User: I'd like to understand a strand-and-loop surface on the zinc finger CHC2-type domain-containing protein from Paraburkholderia, and how an antibody Fv covering it could be improved. These are the sequences.
Target: MPSDIIAVVSQFVSLQQGLRAYWGRCPFHDERGMTHFSVNPATQRFYCFGCGRGGGVDDFLRYIEERGKQR
Starting binder, heavy then light variable domain: VH: QVHLEESGGGLVKPGGSLRLSCVASGFTFGERLMSWIRQAPGKGLEWLSYIARGNLFESNADSMKGRFTISRDNARSSLYLQVHSLRVEDTAVYYCARDYVGKHVNSNAFDHWGQGTLVTVSS VL: QSALTQPPSASGTPGQRVTISCSGSSSNIEGGYVHWYQQLPGTAPKLLIYSDSNRYSGVPDRFSGSRSGTSASLAISGLRSEDEADYYCAALDYDLTEYVFGTGTKVTVL

Co-folded model of the target and the binder:
């Protein structure tokens, strides 16, 4: 079965569970203060309202890999 | 100078449809998250929808699902809202608004608004 | 449907300090940022405060914002007649993925 997005993202981001979504600090950009990162288990998609990155599990892993290369 | 101009409002009967437009100038439209907000006469602000740059993501108020279609044409610097099955309670001024980008991130605050276009739904 | 709760009105005399509260939840105010808008009669809203406490360009320093827990506050010090307007707080609700405005507060200068 395809990887569940919550299981994958939680390996990189501390997620707080809400009623319809999980939220936390965006792993793709640096920002002081609170983050704008949301993960929807029903649609299996994430979106950061700060940096505008979004997509499915494969997009998430690609962005994580890109961030690692730029260290 | 940043400018947003809504159009397409007017008088329409219940059950009708309208296409609202918002033409932007003075900034790179395709890079900005845009939103529609409405305000019924004498009432508060009601958020309707977001659309991210490049159409990567859109979000709509649950109460409007099935009746609204948000879209953008970056080549024409234009934002659209197609509204179907109009009801009397949809009577409002409809604003388009631009997300403020502070220091490389969207703030989720709207720094520029158009003057609005009035939609009146009446039999 | 969802709205952040604000008092319907607030008032003061010129020179006084007026505060406006904004109440939300863990998935919007506590989990994110609060913004404030001013709406003068017959005009579109204008951004006043973004991300809790930052004044937008051109906003006088007598406007200030703060956030604690699931609540936020806008303060207007040195109240002036031109401050008579409607004020709205707003926040993104991360659980709903919806933007939410407050119910609005009419500020009257006596």
What does the binder face?

Expert: It faces a patch with an aromatic core, W23, Y47 and F49, beside a glycine-rich stretch from G50 to G55. Basic R20, R45 and R53 lie around it, with acidic E31 and the loop residues M34 to H36 on the light-chain side. The heavy chain mostly covers Y47, F49 and G50; the light chain covers W23, the E31 to H36 stretch and G18 to R20. Residues marked H: or L: are the binder's, counted straight along each chain; unmarked ones are the target's. Structures and binding effects here are computed, not measured, and could be mistaken.

User: Take a first mutant with three edits. H:N106M is in CDR-H3, where N106 shares a backbone-to-backbone hydrogen bond with G50. L:G31I and L:Y33L are in CDR-L1, where G31 only grazes M34 and T35, while Y33 hydrogen-bonds to E31 and rests against M34 and H36. Does this leave the target bound more firmly than the parent sequence does?

Expert: No, just as firmly, by the prediction, so the parent sequence stays. H:M106 keeps the backbone bond and adds contact with Y47, F49 and G50, while L:L33 keeps only M34. Greasy contact gained on one side may offset polar contact lost on the other, though the three edits can't be separated.

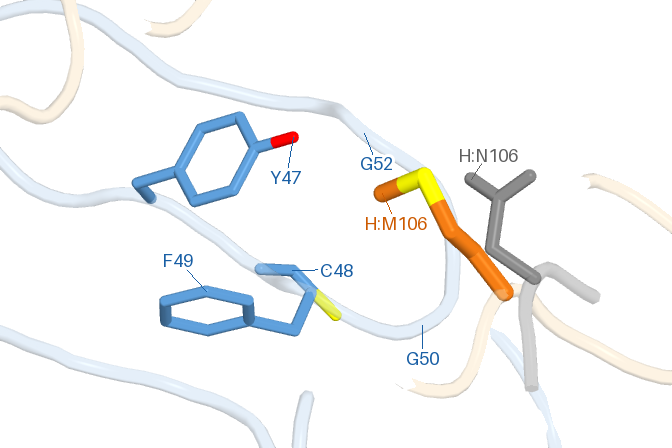
H:N106M beside target Y47, F49 and G50, with the old side chain in gray, the new one in orange and the target in blue. Here and below, any dashes link polar atoms that lie close in one sampled model; a bond that most other predictions lack is treated as absent in the text.

User: Next, L:S26Q with L:Y33L, both in CDR-L1. S26 just reaches W23, and Y33 has the contacts you described. What is the consequence for target engagement?

Expert: Probably no change in engagement, and neither edit is kept. L:Q26 makes no lasting contact, and L:L33 again touches only M34. Elsewhere, H:N108 and L:T97 settle against F49, which may make up for the lost tyrosine contacts.

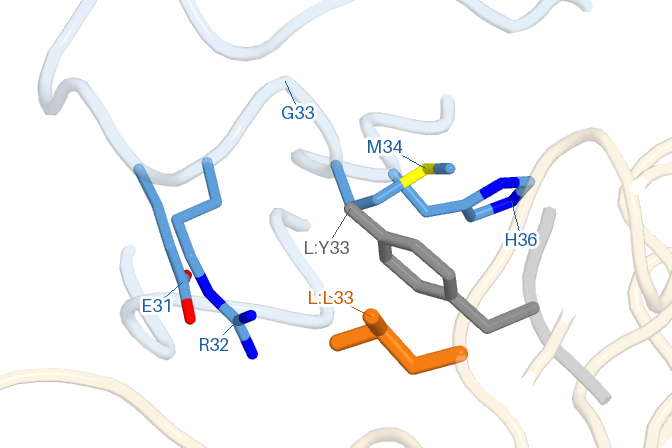
L:Y33L beside target E31, M34 and H36.

User: Now H:N106R alone, at the CDR-H3 position bonded through its backbone to G50. How does it alter the interaction?

Expert: The interaction is predicted to be enhanced, and H:R106 joins the parent sequence. The backbone bond to G50 survives, and the longer side chain now lies against that glycine. Methionine also gained contact here without a net benefit, though in a mixed mutant, so arginine's positive charge may matter as well as its reach.

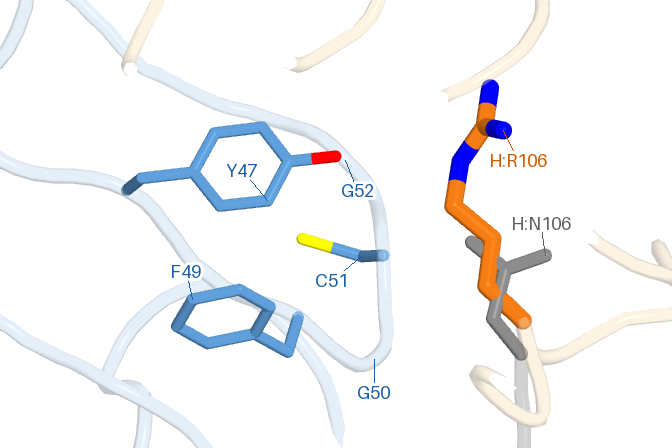
H:N106R beside target F49, G50 and G52.

User: Then L:Y94T, in CDR-L3. The tyrosine rests against W23 and H36. Does the edit make this binder stickier to the target?

Expert: No, about equally sticky in the model, so Y94 remains. L:T94 gives up H36 but still touches W23 and adds a hydrogen bond to it from its own backbone. A small side chain seems to be enough beside W23, perhaps because the backbone helps hold the contact.

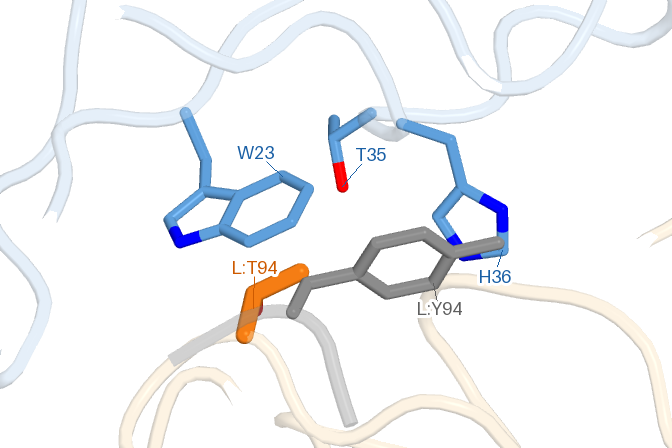
L:Y94T beside target W23, T35 and H36.

User: What about H:D99E in CDR-H3 with L:G31R in CDR-L1? D99 has no lasting contact with the target, and G31 only brushes T35. Is the target bound more firmly?

Expert: No, just as firmly, as far as the prediction goes, and the parent sequence is unchanged. H:E99 still touches nothing lasting, while L:R31 reaches over to W23. That one new contact at the edge apparently adds little.

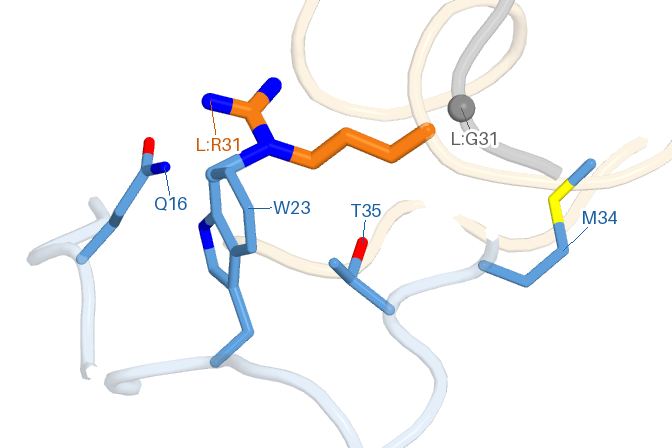
L:G31R beside target W23, M34 and T35.

User: Suppose L:G31R is paired with L:Y94T instead. G31 still only brushes T35, and Y94 still rests against W23 and H36. What would you expect for engagement?

Expert: Probably no change in engagement, so neither edit is carried forward. L:R31 now hydrogen-bonds to Q16 and, through its backbone, to the backbone of T35; L:T94 holds W23 as before. But H:N108 loses both its bond to the F49 backbone and its contact with the F49 ring, which may cancel the gain.

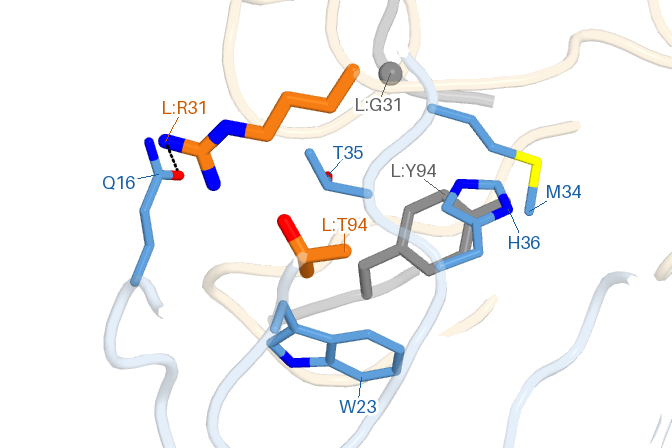
L:Y94T and L:G31R beside target Q16, W23 and T35.

User: Here is L:G31R with H:F57A, in CDR-H2. F57 rests against Y47 and F49, and G31 brushes T35. How is the interaction altered?

Expert: It is predicted to be enhanced, and both edits enter the parent sequence. H:A57 still touches Y47 but leaves F49, while L:R31 hydrogen-bonds to Q16 and T35. L:G31R brought no gain in its two earlier mutants, so the smaller alanine, or the pairing, may matter; one possibility is that phenylalanine was bulkier than this spot needs.

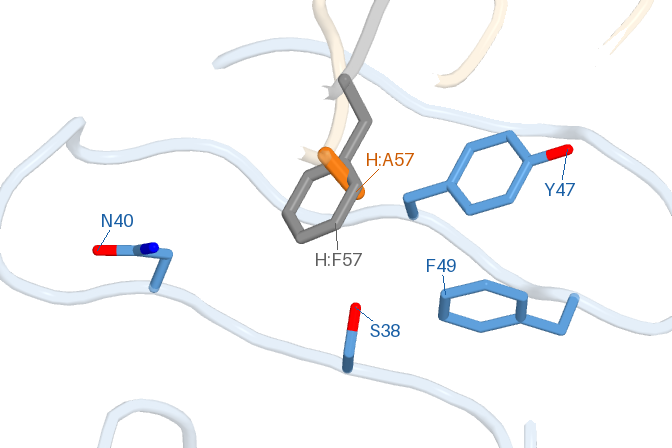
H:F57A beside target Y47 and F49.

User: Next, H:L56N in CDR-H2 with L:T97S in CDR-L3. L56 lies against Y47 and G54; T97 touches W23 and bonds through its backbone to R20. Is the mutant stickier?

Expert: No, less sticky by the prediction, and both edits are dropped. The binder shifts on the target. H:N56 hydrogen-bonds to the backbone of G54 but loses Y47, and L:S97 makes only glancing contacts. Swapping a greasy side chain for a polar one beside an aromatic ring is a likely cost, though the serine may share the blame.

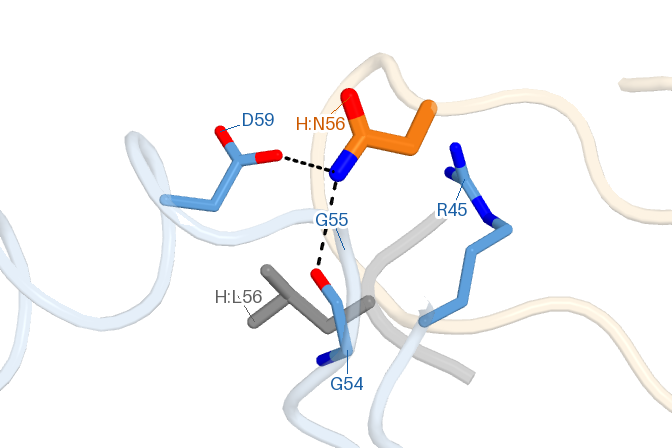
H:L56N beside target G54 and G55, with the old binder laid onto the shifted pose.

User: And L:G32T in CDR-L1 with L:L92H in CDR-L3? G32 just reaches M34, and L92 rests against W23. Is the target held more firmly than by the parent sequence?

Expert: Yes, more firmly, according to the model, and both edits are kept. L:H92 touches F49 as well as W23, while L:T32 makes only light contact with M34, T35 and H36. Histidine's flat aromatic ring may suit a place between two aromatic residues, but the edits were not tested apart.

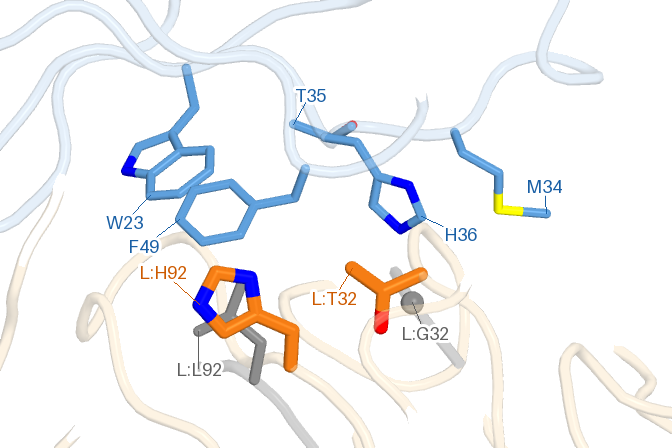
L:L92H and L:G32T beside target W23, M34 and F49.

User: Now H:N55E in CDR-H2 with L:H92W in CDR-L3. N55 bonds to R45 through its backbone, and H92 touches W23 and F49. What follows for engagement?

Expert: Probably much weaker engagement, so the parent sequence stands. The binder shifts, H:E55 has no lasting contact, and L:W92 leaves W23 and F49 for M34 and H36. Tryptophan may simply be too large where histidine sat, though the loss can't be divided between the two edits.

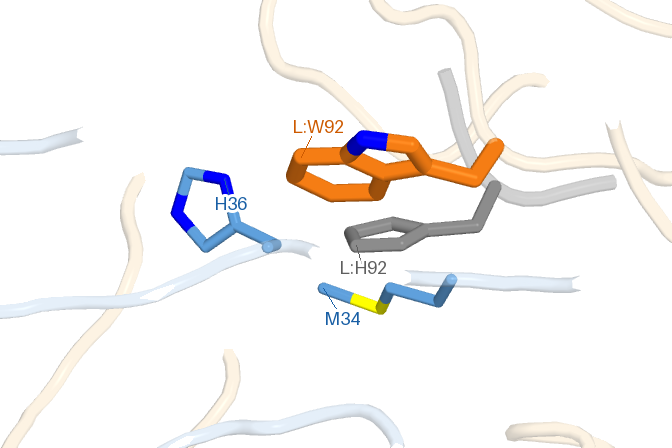
L:H92W beside target M34 and H36, with the old binder laid onto the shifted pose.

User: Take H:R53K alone, in CDR-H2, where the arginine side chain hydrogen-bonds to the backbone of G52. How does this alter the interaction?

Expert: The interaction is predicted to be diminished, and R53 stays. H:K53 keeps the bond to G52 and even rests against Y47 and G52, so the contacts don't explain the loss. Both side chains are positively charged, so charge alone doesn't explain it either.

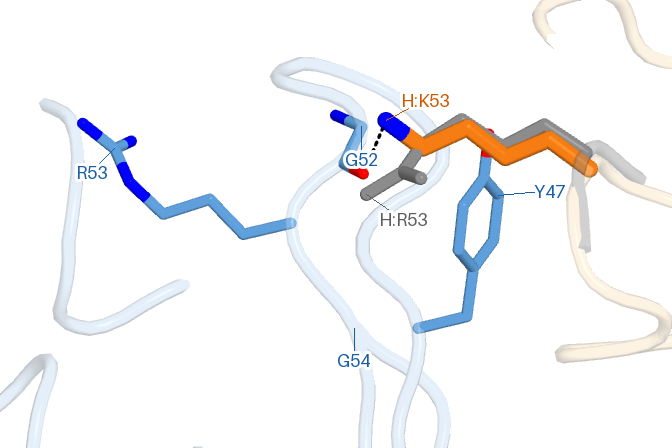
H:R53K beside target Y47, G52 and R53.

User: L:Y33F in CDR-L1 with L:L96G in CDR-L3, then. Y33 rests against E31, M34 and H36, while L96 just meets L19 and R20. Stickier?

Expert: No, far less sticky, the model suggests, and neither edit is kept. L:F33 is left with a faint contact to R32, and L:G96 touches nothing lasting. Losing the tyrosine hydroxyl can't be the whole story, since leucine lacks it too and was tolerated in the starting design. The paired glycine may contribute by removing a side chain.

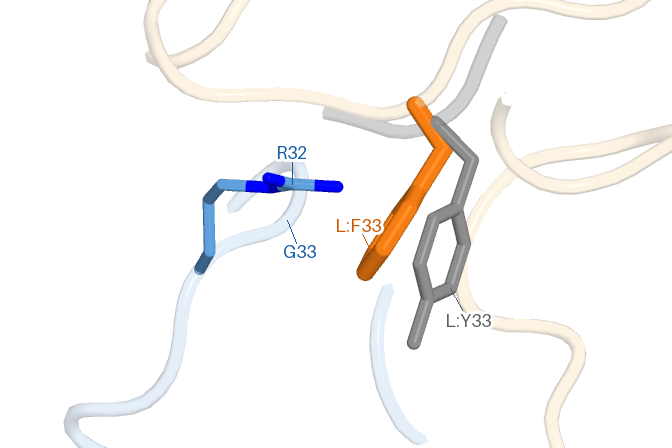
L:Y33F beside target R32 and G33, with the old binder laid onto the new pose.

User: Back to CDR-H3 with H:R106Q. The arginine keeps its backbone bond with G50 and lies against G50 and G52. Does glutamine bind more firmly?

Expert: No, less firmly, by the prediction, so R106 remains. H:Q106 keeps the backbone bond and the G50 contact, and its side chain gains a hydrogen bond to the backbone of G52. Since that doesn't rescue it, the lost positive charge is a plausible reason.

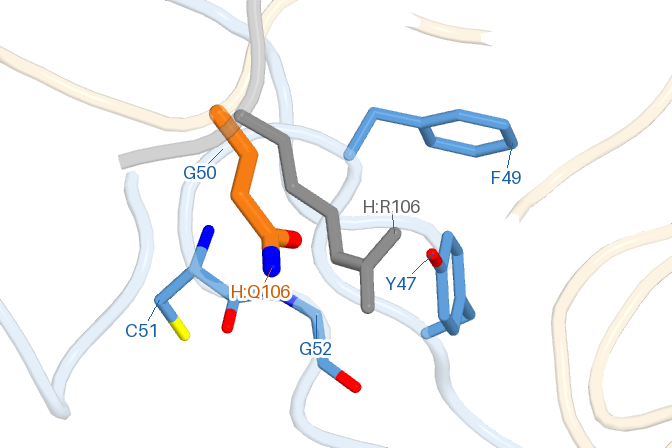
H:R106Q beside target G50 and G52.

User: Consider L:D95E in CDR-L3, where D95 pairs backbone to backbone with L19. What does the longer acid do to engagement?

Expert: Probably nothing, as engagement is expected to be unchanged, and D95 stays. L:E95 makes the same backbone bond. Both side chains are acidic, and the listed bond doesn't depend on either.

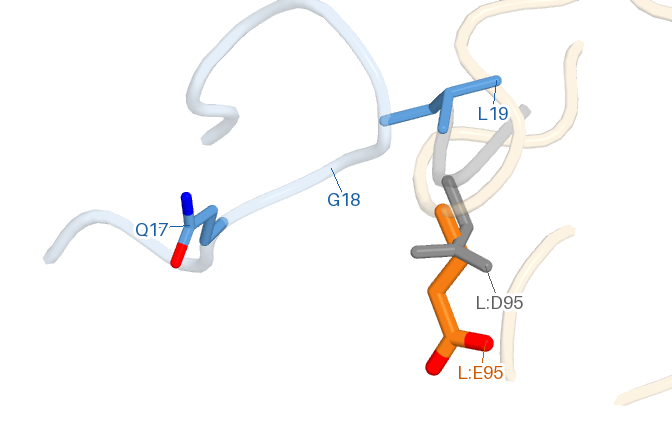
L:D95E beside target G18 and L19.

User: Now three edits: H:V105L in CDR-H3, with L:Y94T and L:Y99F in CDR-L3. V105 just meets H29 and G50. Y94 hydrogen-bonds to Q16, touches Q16, W23 and T35, and bonds to W23 through its backbone. Y99 has no lasting contact. How is the interaction altered?

Expert: It is predicted to be enhanced, and all three edits are carried forward. H:L105 rests against E31 and G50, L:T94 keeps W23 by contact and backbone bond, and L:F99 lightly meets F49. L:Y94T was neutral alone in an earlier parent sequence, so the larger greasy leucine or the phenylalanine may matter more, but nothing isolates them.

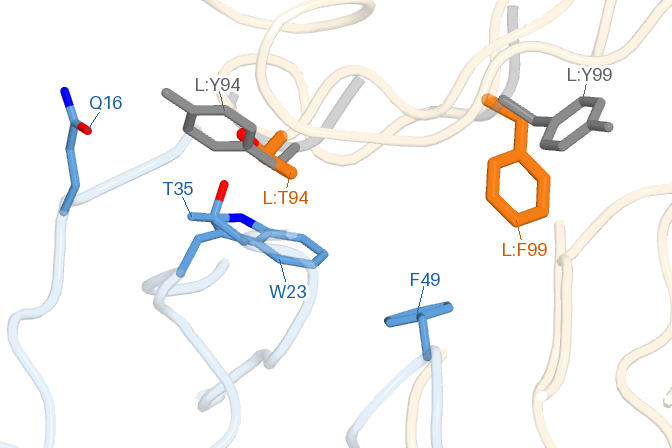
L:Y94T and L:Y99F beside target Q16, W23 and F49.

User: And L:T97D alone, in CDR-L3? T97 touches W23 and bonds to R20 through its backbone. Is the mutant stickier?

Expert: Yes, stickier, by the prediction, and D97 is kept. It still touches W23 but loses the backbone bond to R20, while H:D62 regains a salt bridge with R20. An added negative charge near this basic residue may help, even without a direct contact between them.

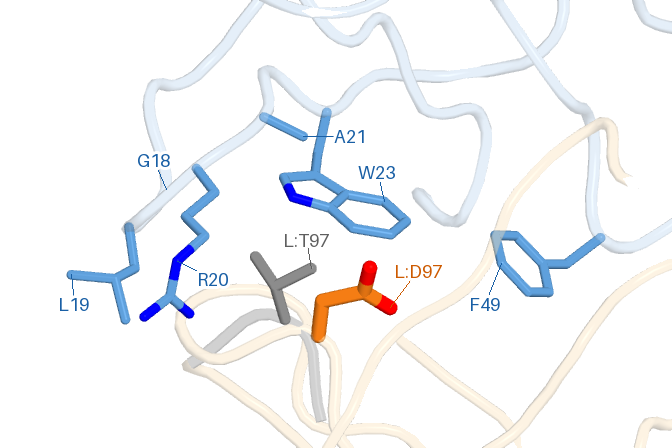
L:T97D beside target R20, W23 and F49.

User: Where does that leave the design overall?

Expert: The sequence carrying every kept edit, L:T97D included, is the best of all, and its predicted binding is far stronger than the starting design's.
Final binder, heavy then light variable domain: VH: QVHLEESGGGLVKPGGSLRLSCVASGFTFGERLMSWIRQAPGKGLEWLSYIARGNLAESNADSMKGRFTISRDNARSSLYLQVHSLRVEDTAVYYCARDYVGKHLRSNAFDHWGQGTLVTVSS VL: QSALTQPPSASGTPGQRVTISCSGSSSNIERTYVHWYQQLPGTAPKLLIYSDSNRYSGVPDRFSGSRSGTSASLAISGLRSEDEADYYCAAHDTDLDEFVFGTGTKVTVL

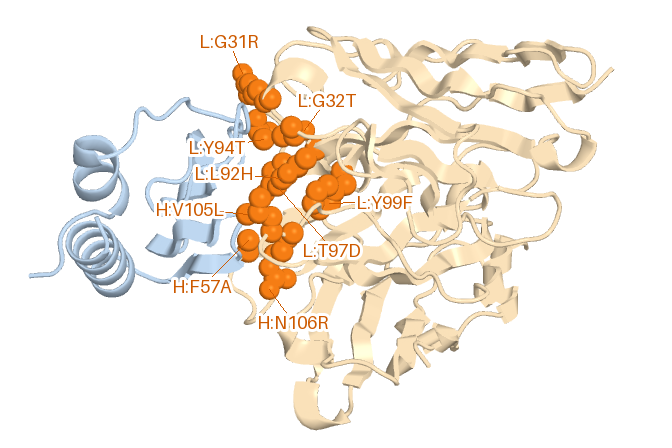
The whole final complex, with the target in pale blue, the binder in pale orange and the changed side chains as orange spheres.

User: So what does this target want from a binder?

Expert: The predictions favor a heavy chain that holds Y47 to G54 and a light chain that holds W23 and the E31 to H36 stretch. At H:106, a long, positively charged arginine is favored; glutamine is weaker, and methionine brought no gain in a mixed mutant. H:53 also favors arginine over lysine, for reasons the contacts don't show. Greasy side chains look suitable at H:56, beside Y47, and at H:105, near G50, while alanine is enough at H:57; all three rest on combined edits.

On the light chain, histidine at 92 looks suited to W23 and F49, and tryptophan looks risky, again from paired edits. Position 94 tolerates threonine, and position 95 takes either acid. At 97, aspartate is favored near R20. Arginine at 31 can reach Q16 and T35, but was kept only alongside H:F57A. Keeping tyrosine at 33 is the cautious choice: leucine was tolerated early on, but phenylalanine together with L:L96G was very costly.

The things to avoid are polar replacements beside Y47, oversized rings near W23, and trusting a contact count alone: several mutants gained contacts without any predicted gain in binding.